# Side-chain recognition between a minibinder and ribosomal protein uL29

The starting design is a 94-residue minibinder whose three helices sit against a helical stretch of its target, the bacterial large ribosomal subunit protein uL29. Every structure and outcome described here is computed, not measured.

Target sequence: MKPTEVRQLSAEELESKLKDLKAELFNLRFQLTINQLDNPMRIKAVKKDIARIKTVLRENELKDSANA

Starting design: NDPNSPAKLKIKAKAKYLIAMAEYYVPKIKKLPQSPPKERVLEVTKKILKILYEVLDDLGKISDAELKKKFDRALDLEEELGEASAAVAALNAQ

Here is the predicted structure of the unmutated complex.
């Protein structure tokens, strides 16, 4: 997920997406545990997307505080 | 405390999905050779399931904000699961 795409989402959409990505991580980790994960790089990709969303959410919080 | 608010319906759906996922994988994990990280995966999964069932039970009993917080506690266990699952995978690669 590109940084520009993440910035287009509302805070509510970002939080919902964050929950969905964490749920996907649970699935991937279960698959890894039973040796059924075909592409282990998928875990890394999902973690990167989570970090991008967290960064944007933090930036939005800082903007809201600065504008208050 | 409307159990059918849009926020609660989203959480309910996500919780049911995670429960179904965990219950699908638990029997498969139990078939793996015994090891401390396998037991940790099962322990963390049991914690996750307990919280998720509480979320479903609490739909009509607590506010949207309180329910979101409880659901997020279950999601935070993802890191503990990840550490244990990686350790199991390392044993499988030996």
């Amino acid at each position: 997920m590109k940084p520009t795409e993440v910035r287009q989402l509302s805070a509510e959409e970002l939080e919902s997406k964050l929950k969905d990505l964490k749920a996907e991580l649970f699935n991937l980790r279960f698959q890894l545990t039973i040796n059924q994960l075909d592409n282990p790089m998928r875990i890394k990709a999902v973690k990167k997307d989570i970090a991008r969303i967290k960064t944007v959410l933090r930036e939005n919080e800082l903007k809201d505080s600065a504008n208050a | 405390n409307d159990p059918n608010s849009p926020a609660k319906l989203k959480i309910k759906a996500k919780a049911k999905y995670l429960i179904a996922m965990a219950e699908y994988y638990v029997p498969k994990i139990k078939k793996l050779p015994q090891s401390p990280p396998k037991e940790r995966v099962l322990e963390v999964t049991k914690k996750i399931l307990k919280i998720l069932y509480e979320v479903l039970d609490d739909l009509g009993k607590i506010s949207d904000a309180e329910l979101k917080k409880k659901f997020d506690r279950a999601l935070d266990l993802e890191e503990e699961l990840g550490e244990a699952s990686a350790a199991v995978a390392a044993l499988n690669a030996q």

Target F26 and F30 lie at the centre of the site, surrounded by side chains from all three binder helices. Target K19, D20, K22 and R29 form salt bridges with the binder, while target T33 and I34 offer packing at one end. Each design below applies edits to the best binder so far, called the working design.

## 1. T45W and E78Q

Binder T45, on helix 2, rests against target F30, while E78, on helix 3, touches target L25 and F26 and pairs with R29. With T45W and E78Q, predicted affinity falls sharply, and no reliable binding arrangement emerges. Tryptophan may crowd F30 and glutamine cannot keep the salt bridge, so either edit could be responsible.

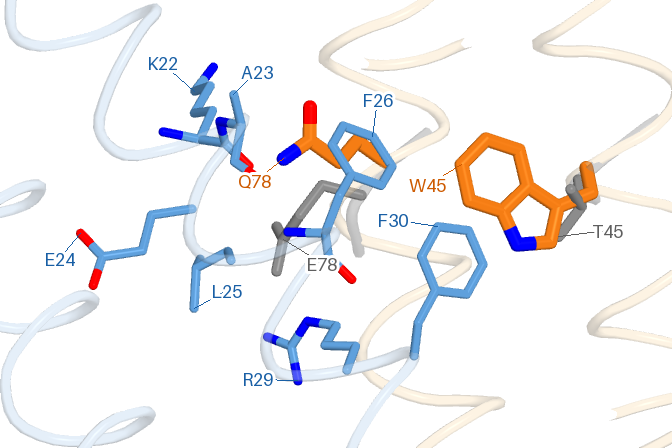
T45W and E78Q laid onto the earlier pose near target F26, R29 and F30, with old side chains gray, new ones orange and target residues blue. In every panel, a dashed line is a polar contact in that particular model; the discussion ignores those that don't recur across predictions.

## 2. L75V and S85Q

On binder helix 3, L75 contacts target K19, K22 and F26, and S85 meets target R29. Together, L75V and S85Q lower predicted affinity. Glutamine reaches target R29 and T33, but valine only grazes K22, and binder M21 and T45 lose target F30. The shorter valine probably leaves a gap, although its effect is not isolated.

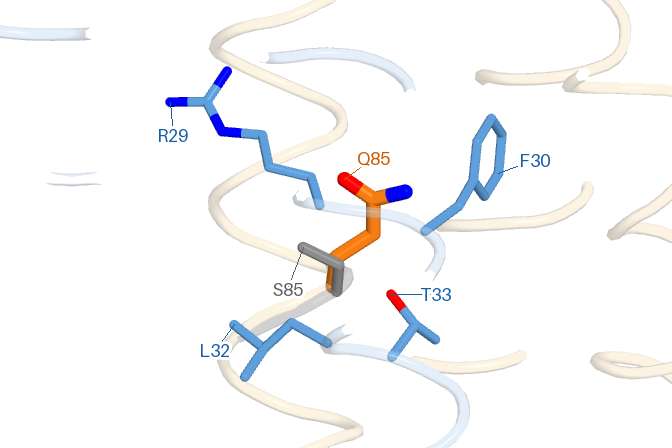
S85Q beside target R29, F30, L32 and T33.

## 3. Y25L and G82M

Binder Y25, on helix 1, hydrogen-bonds to target N27 and lies against F30, Q31 and I34; G82, on helix 3, just brushes target R29. The binder bearing Y25L and G82M is predicted to underperform the working design by a wide margin. Its placement becomes uncertain, perhaps through loss of the tyrosine's contacts, the added bulk of methionine, or both.

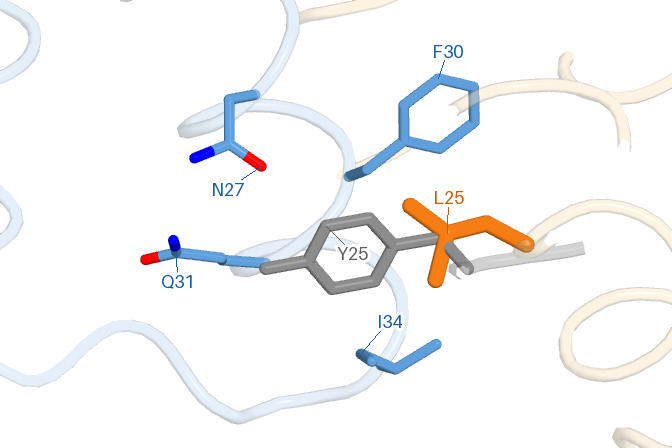
Y25L with target N27, F30, Q31 and I34.

## 4. L32N and G82D

Binder L32, in a loop, leans on target T33, while binder G82 scarcely meets target R29. Should L32N and G82D be made, recognition is expected to deteriorate. Aspartate forms salt bridges with target R29 and K47, but asparagine finds no lasting contact. The new charge pairs may not repay the lost packing, or may carry a cost of their own.

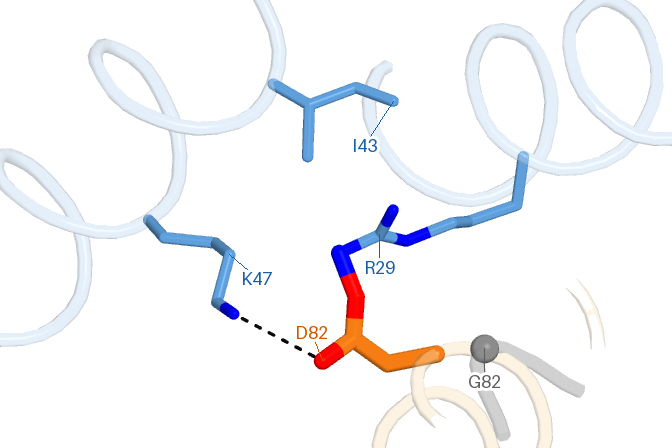
G82D near target R29, I43 and K47.

## 5. V88N

Binder V88, late in helix 3, sits against target T33. With V88N, computed affinity stays about where it was, and the edit is not kept. Asparagine hydrogen-bonds to the T33 backbone, and binder S85 gains hydrogen bonds to target T33 and the R29 backbone. Polar contacts seem to replace nonpolar packing at roughly equal value.

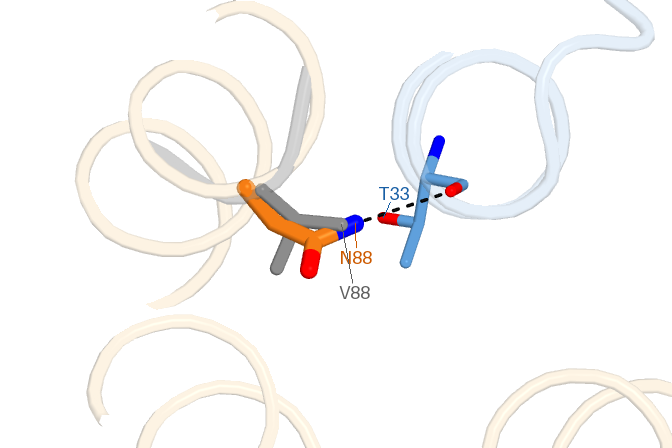
V88N next to target T33.

## 6. Y25V

Y25V replaces the binder ring that spans target N27, F30, Q31 and I34. This edit lowers modelled affinity. Valine retains F30 and I34 but gives up Q31 and the hydrogen bond to N27, while binder M21 loses target F26 and binder I29 loses F30. Tyrosine's reach and hydroxyl both appear useful here.

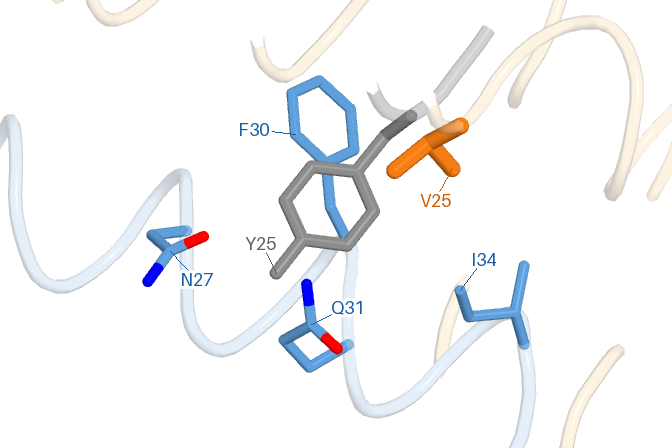
Y25V facing target N27, F30, Q31 and I34.

## 7. L75K

L75K puts a positive charge where the binder's leucine touches target K19, K22 and F26. The resulting binder is predicted to underperform the working design. The new lysine lies close to target K22, and binder F71 and D72 both lose target K19. Repulsion probably compounds the loss of leucine's packing.

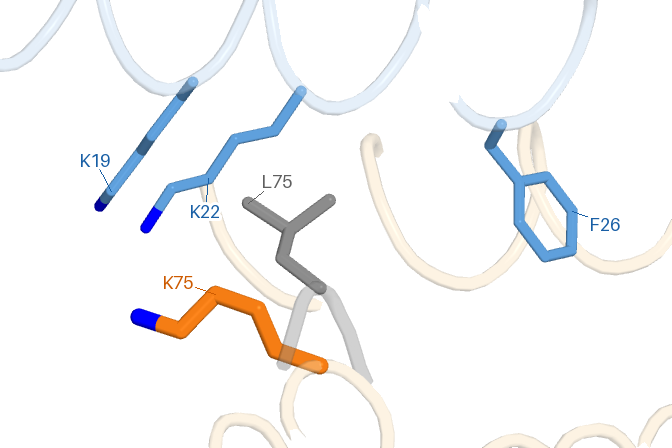
L75K among target K19, K22 and F26.

## 8. K14R

Binder K14, on helix 1, lies along target K19 and forms a salt bridge with D20. Should K14R be made, recognition is predicted to improve, and the edit enters the working design. Arginine keeps those contacts and hydrogen-bonds to the side chain and backbone of target S16, while binder Y17 gains target A23. The broad guanidinium group likely helps by engaging S16 and D20 at once.

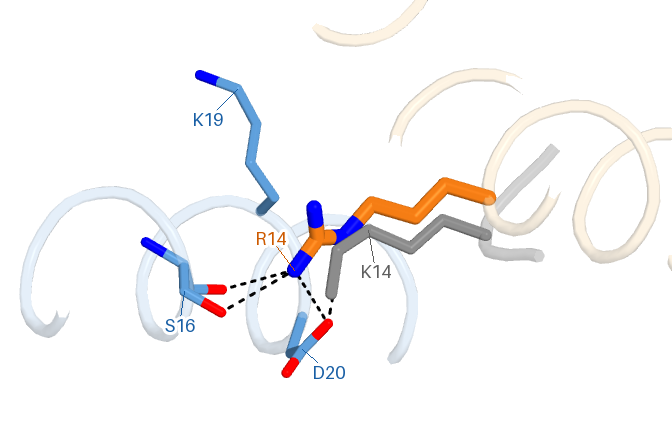
K14R with target S16, K19 and D20.

## 9. F71W and N92H

On binder helix 3, F71 now only skims target K19, and N92 hydrogen-bonds to the backbone of target T33. With F71W and N92H, predicted affinity falls. Tryptophan settles against K19, and histidine keeps the hydrogen bond while reaching target N35. However, binder L75 loses K19 and binder Y17 loses target A23, suggesting that added bulk displaces existing packing.

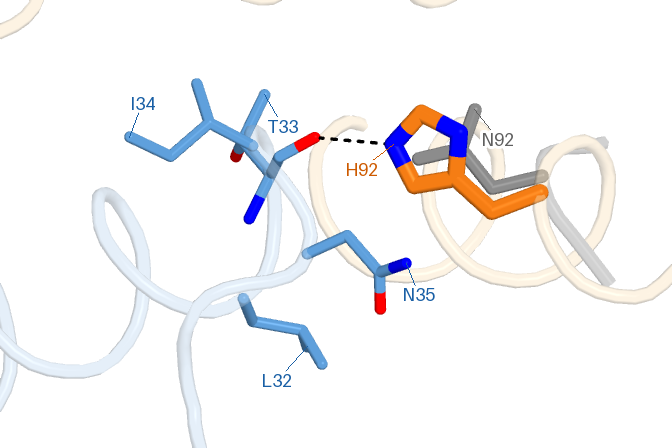
N92H beside target L32, T33, I34 and N35.

## 10. I29E and S85Y

Binder I29, on helix 1, covers target F30 and T33; binder S85 touches target R29 and hydrogen-bonds to its backbone and to T33. Together, I29E and S85Y greatly lower predicted affinity, leaving no dependable model of the complex. A carboxylate may be costly to bury beside F30, and tyrosine may not fit the serine's space.

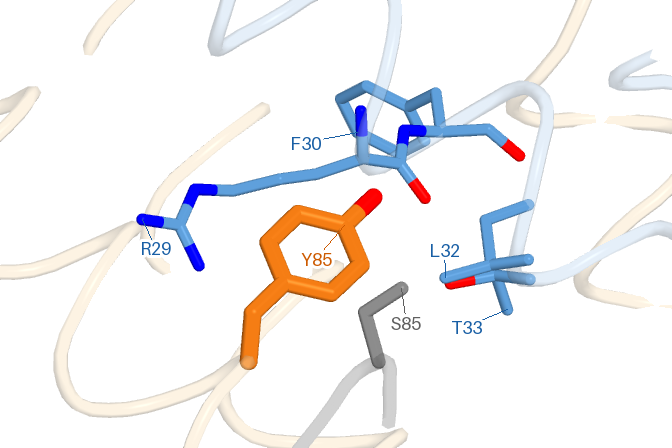
S85Y near target R29, F30, L32 and T33.

## 11. I29Y and T45E

Binder I29 and T45 both border target F30, with I29 also meeting target T33. The binder bearing I29Y and T45E is computed to fall far short of the working design, and it cannot be placed with confidence. The space around F30 plausibly resists a larger ring at 29, a charge at 45, or both.

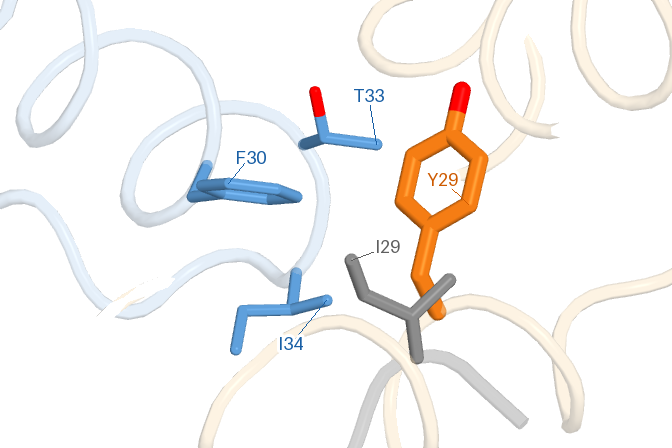
I29Y with target F30, T33 and I34.

## 12. R14E and L75M

Binder R14 engages target S16, K19 and D20, while binder L75 lies against target K19, K22 and F26. Should R14E and L75M be made, modelled recognition deteriorates. Glutamate makes only glancing contact with target K19 and A23, and methionine retains just K22. Reversing the charge near D20 is a likely cause, though reduced packing at 75 may contribute.

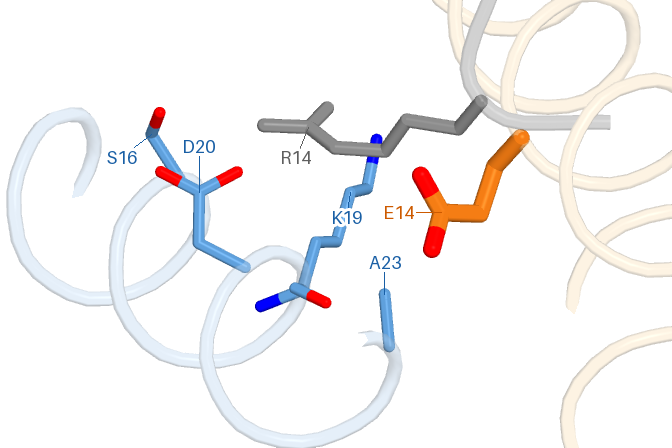
R14E near target S16, K19, D20 and A23.

## 13. I48W

Binder I48, on helix 2, touches target F26. With I48W, predicted affinity is essentially unchanged, and the working design keeps isoleucine. Tryptophan reaches both target F26 and F30, but binder L18 loses F26 and binder A22 loses F30. The large ring seems to take over its neighbours' contacts without a net gain.

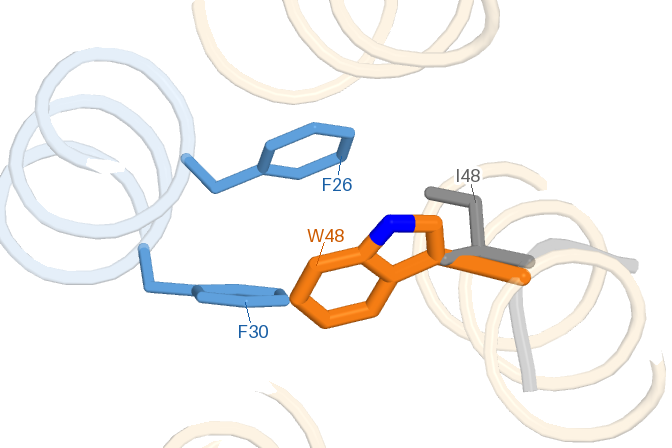
I48W beside target F26 and F30.

## 14. L18W and D72W

Binder L18, on helix 1, fits against target A23 and F26, and D72, on helix 3, pairs with target K19. Together, L18W and D72W lower computed affinity steeply, and no convincing bound position is found. Crowding near F26 and removal of the salt bridge are both plausible causes.

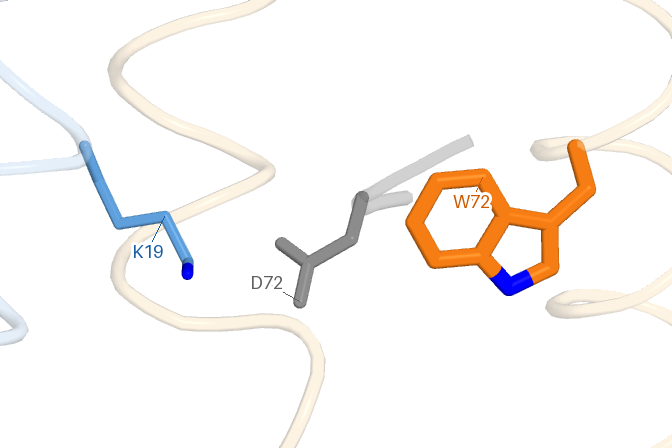
D72W laid onto the earlier pose beside target K19.

## 15. A74W and V88Q

On binder helix 3, A74 hardly reaches target F26, and V88 rests on target T33. The binder bearing A74W and V88Q is predicted to trail the working design. Tryptophan contacts target K22 and glutamine stays on T33, but binder M21 loses target F26 and F30. The added bulk may disturb packing at the centre of the site.

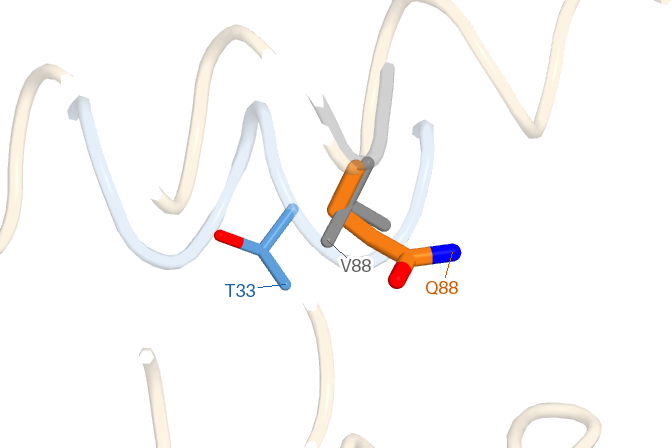
V88Q next to target T33.

## 16. L18I and A86E

Binder L18 contacts target A23 and F26, while A86, on helix 3, lightly brushes target L32. Should L18I and A86E be made, recognition is expected to continue much as before, and neither edit is kept. Isoleucine preserves leucine's partners, and glutamate forms a salt bridge with target R29. Losses elsewhere, including the hydrogen bond from binder Y25 to target N27, may offset that gain.

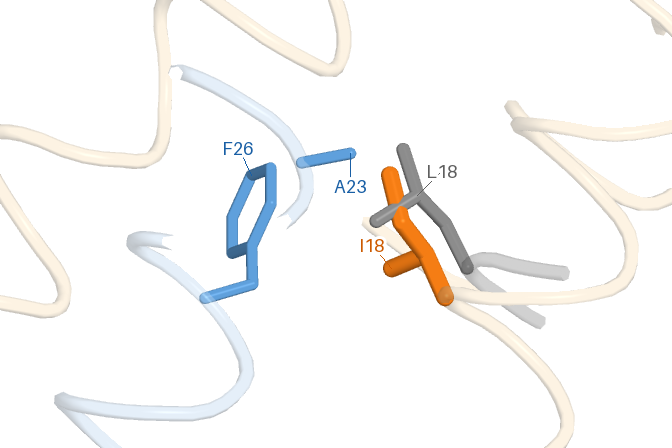
L18I with target A23 and F26.

## 17. K38L and A86D

Binder K38, on helix 2, has no stable target contact, and binder A86 only grazes target L32. With K38L and A86D, predicted affinity rises, and both edits join the working design. Aspartate pairs with target R29, while leucine just reaches target T33. The salt bridge is a tempting explanation, but glutamate made one in design 16 without a net gain. Aspartate's shorter reach or the accompanying edits may account for the difference.

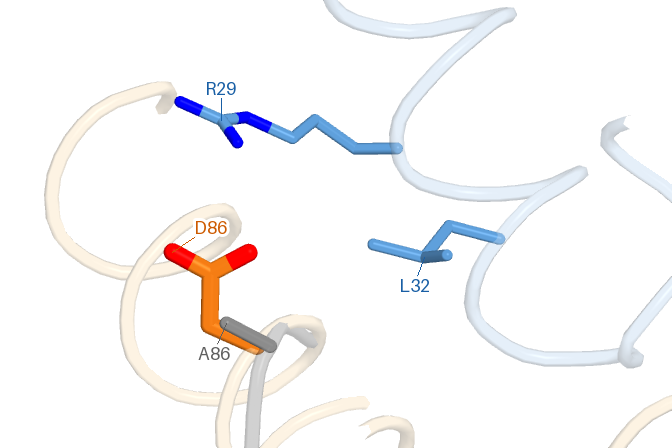
A86D beside target R29 and L32.

## 18. D72Q and A74Y

Binder D72 forms a salt bridge with target K19, and binder A74 sits at the fringe of target F26. Together, D72Q and A74Y lower modelled affinity. Tyrosine meets F26 and hydrogen-bonds to the backbone of target K22, but glutamine has no regular partner, and binder L75 loses K19 and F26. The missing charge pair and disturbed packing probably outweigh the additions.

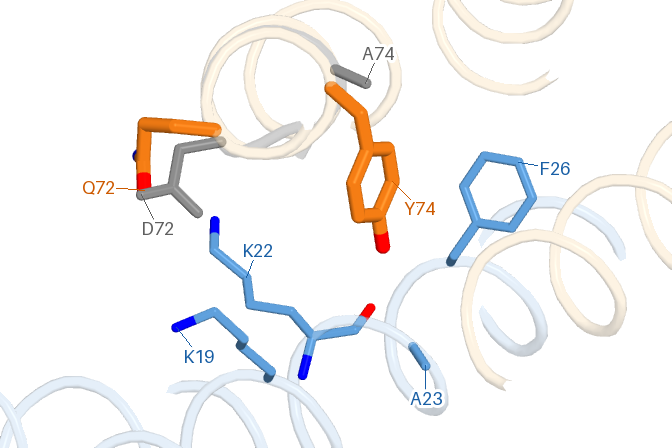
D72Q and A74Y near target K19, K22, A23 and F26.

## 19. K28A and N92R

Binder K28, on helix 1, touches target I34, while N92, on helix 3, now makes only faint contact with target T33 and N35. The binder bearing K28A and N92R is predicted to outperform the working design, and both edits are kept. Alanine still meets I34, and arginine hydrogen-bonds to the backbone of target L32 and T33 while lying against N35. Arginine may suit the exposed carbonyls at this helix end, though the two edits are not tested separately.

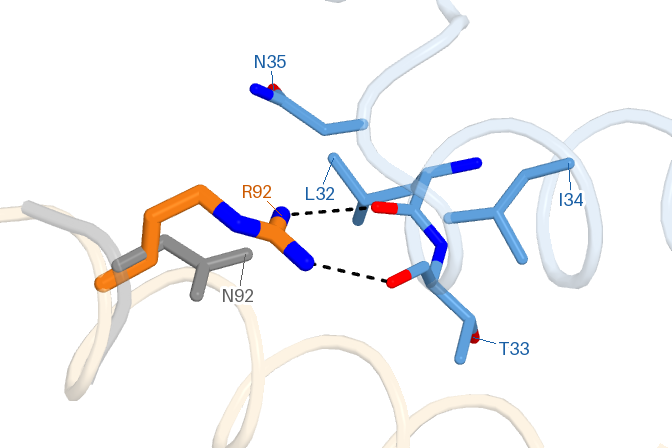
N92R with target L32, T33, I34 and N35.

## What the target wants from a binder

Design 19 is the best overall, carrying K14R, K28A, K38L, A86D and N92R. It is predicted to bind far better than the starting design, through a confidently modelled interface.

Final design: NDPNSPAKLKIKARAKYLIAMAEYYVPAIKKLPQSPPLERVLEVTKKILKILYEVLDDLGKISDAELKKKFDRALDLEEELGEASDAVAALRAQ

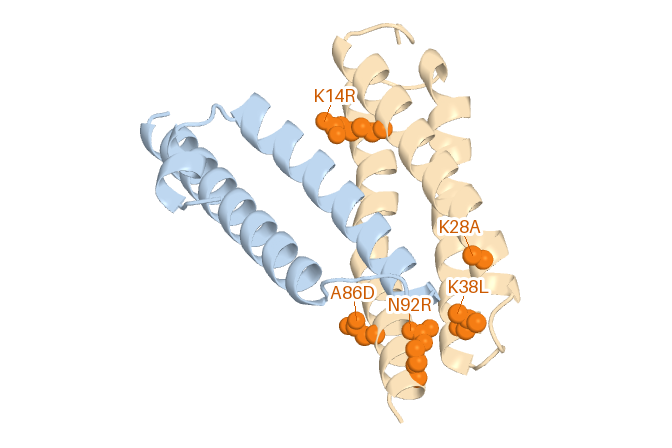
The final complex, with the target pale blue, the binder pale orange and side chains that differ from the start as orange spheres.

The predictions favor a close-fitting, largely nonpolar surface around target F26 and F30, built from binder L18, M21, A22, I29, T45, I48, L75 and L81. Tyrosine suits binder position 25, where it combines packing with a hydrogen bond to target N27.

Around this centre, they favor complementary polar groups. Arginine at binder position 14, facing target S16 and D20, is the only gain traced to a single edit. Acids at binder positions 72 and 76 pair with target K19 and K22, and those at 78 and 86 with target R29. Arginine at 92 reaches the backbone where the target helix ends.

The predictions argue against a positive charge at binder position 75 or a small side chain at 25. Less directly, paired edits caution against removing the acids at 72 and 78, or putting bulky or charged residues at 29 and 45. Tryptophan is tolerated at 48, but no design with an added aromatic ring improves predicted binding, and new contacts seem to offer little when they displace existing packing.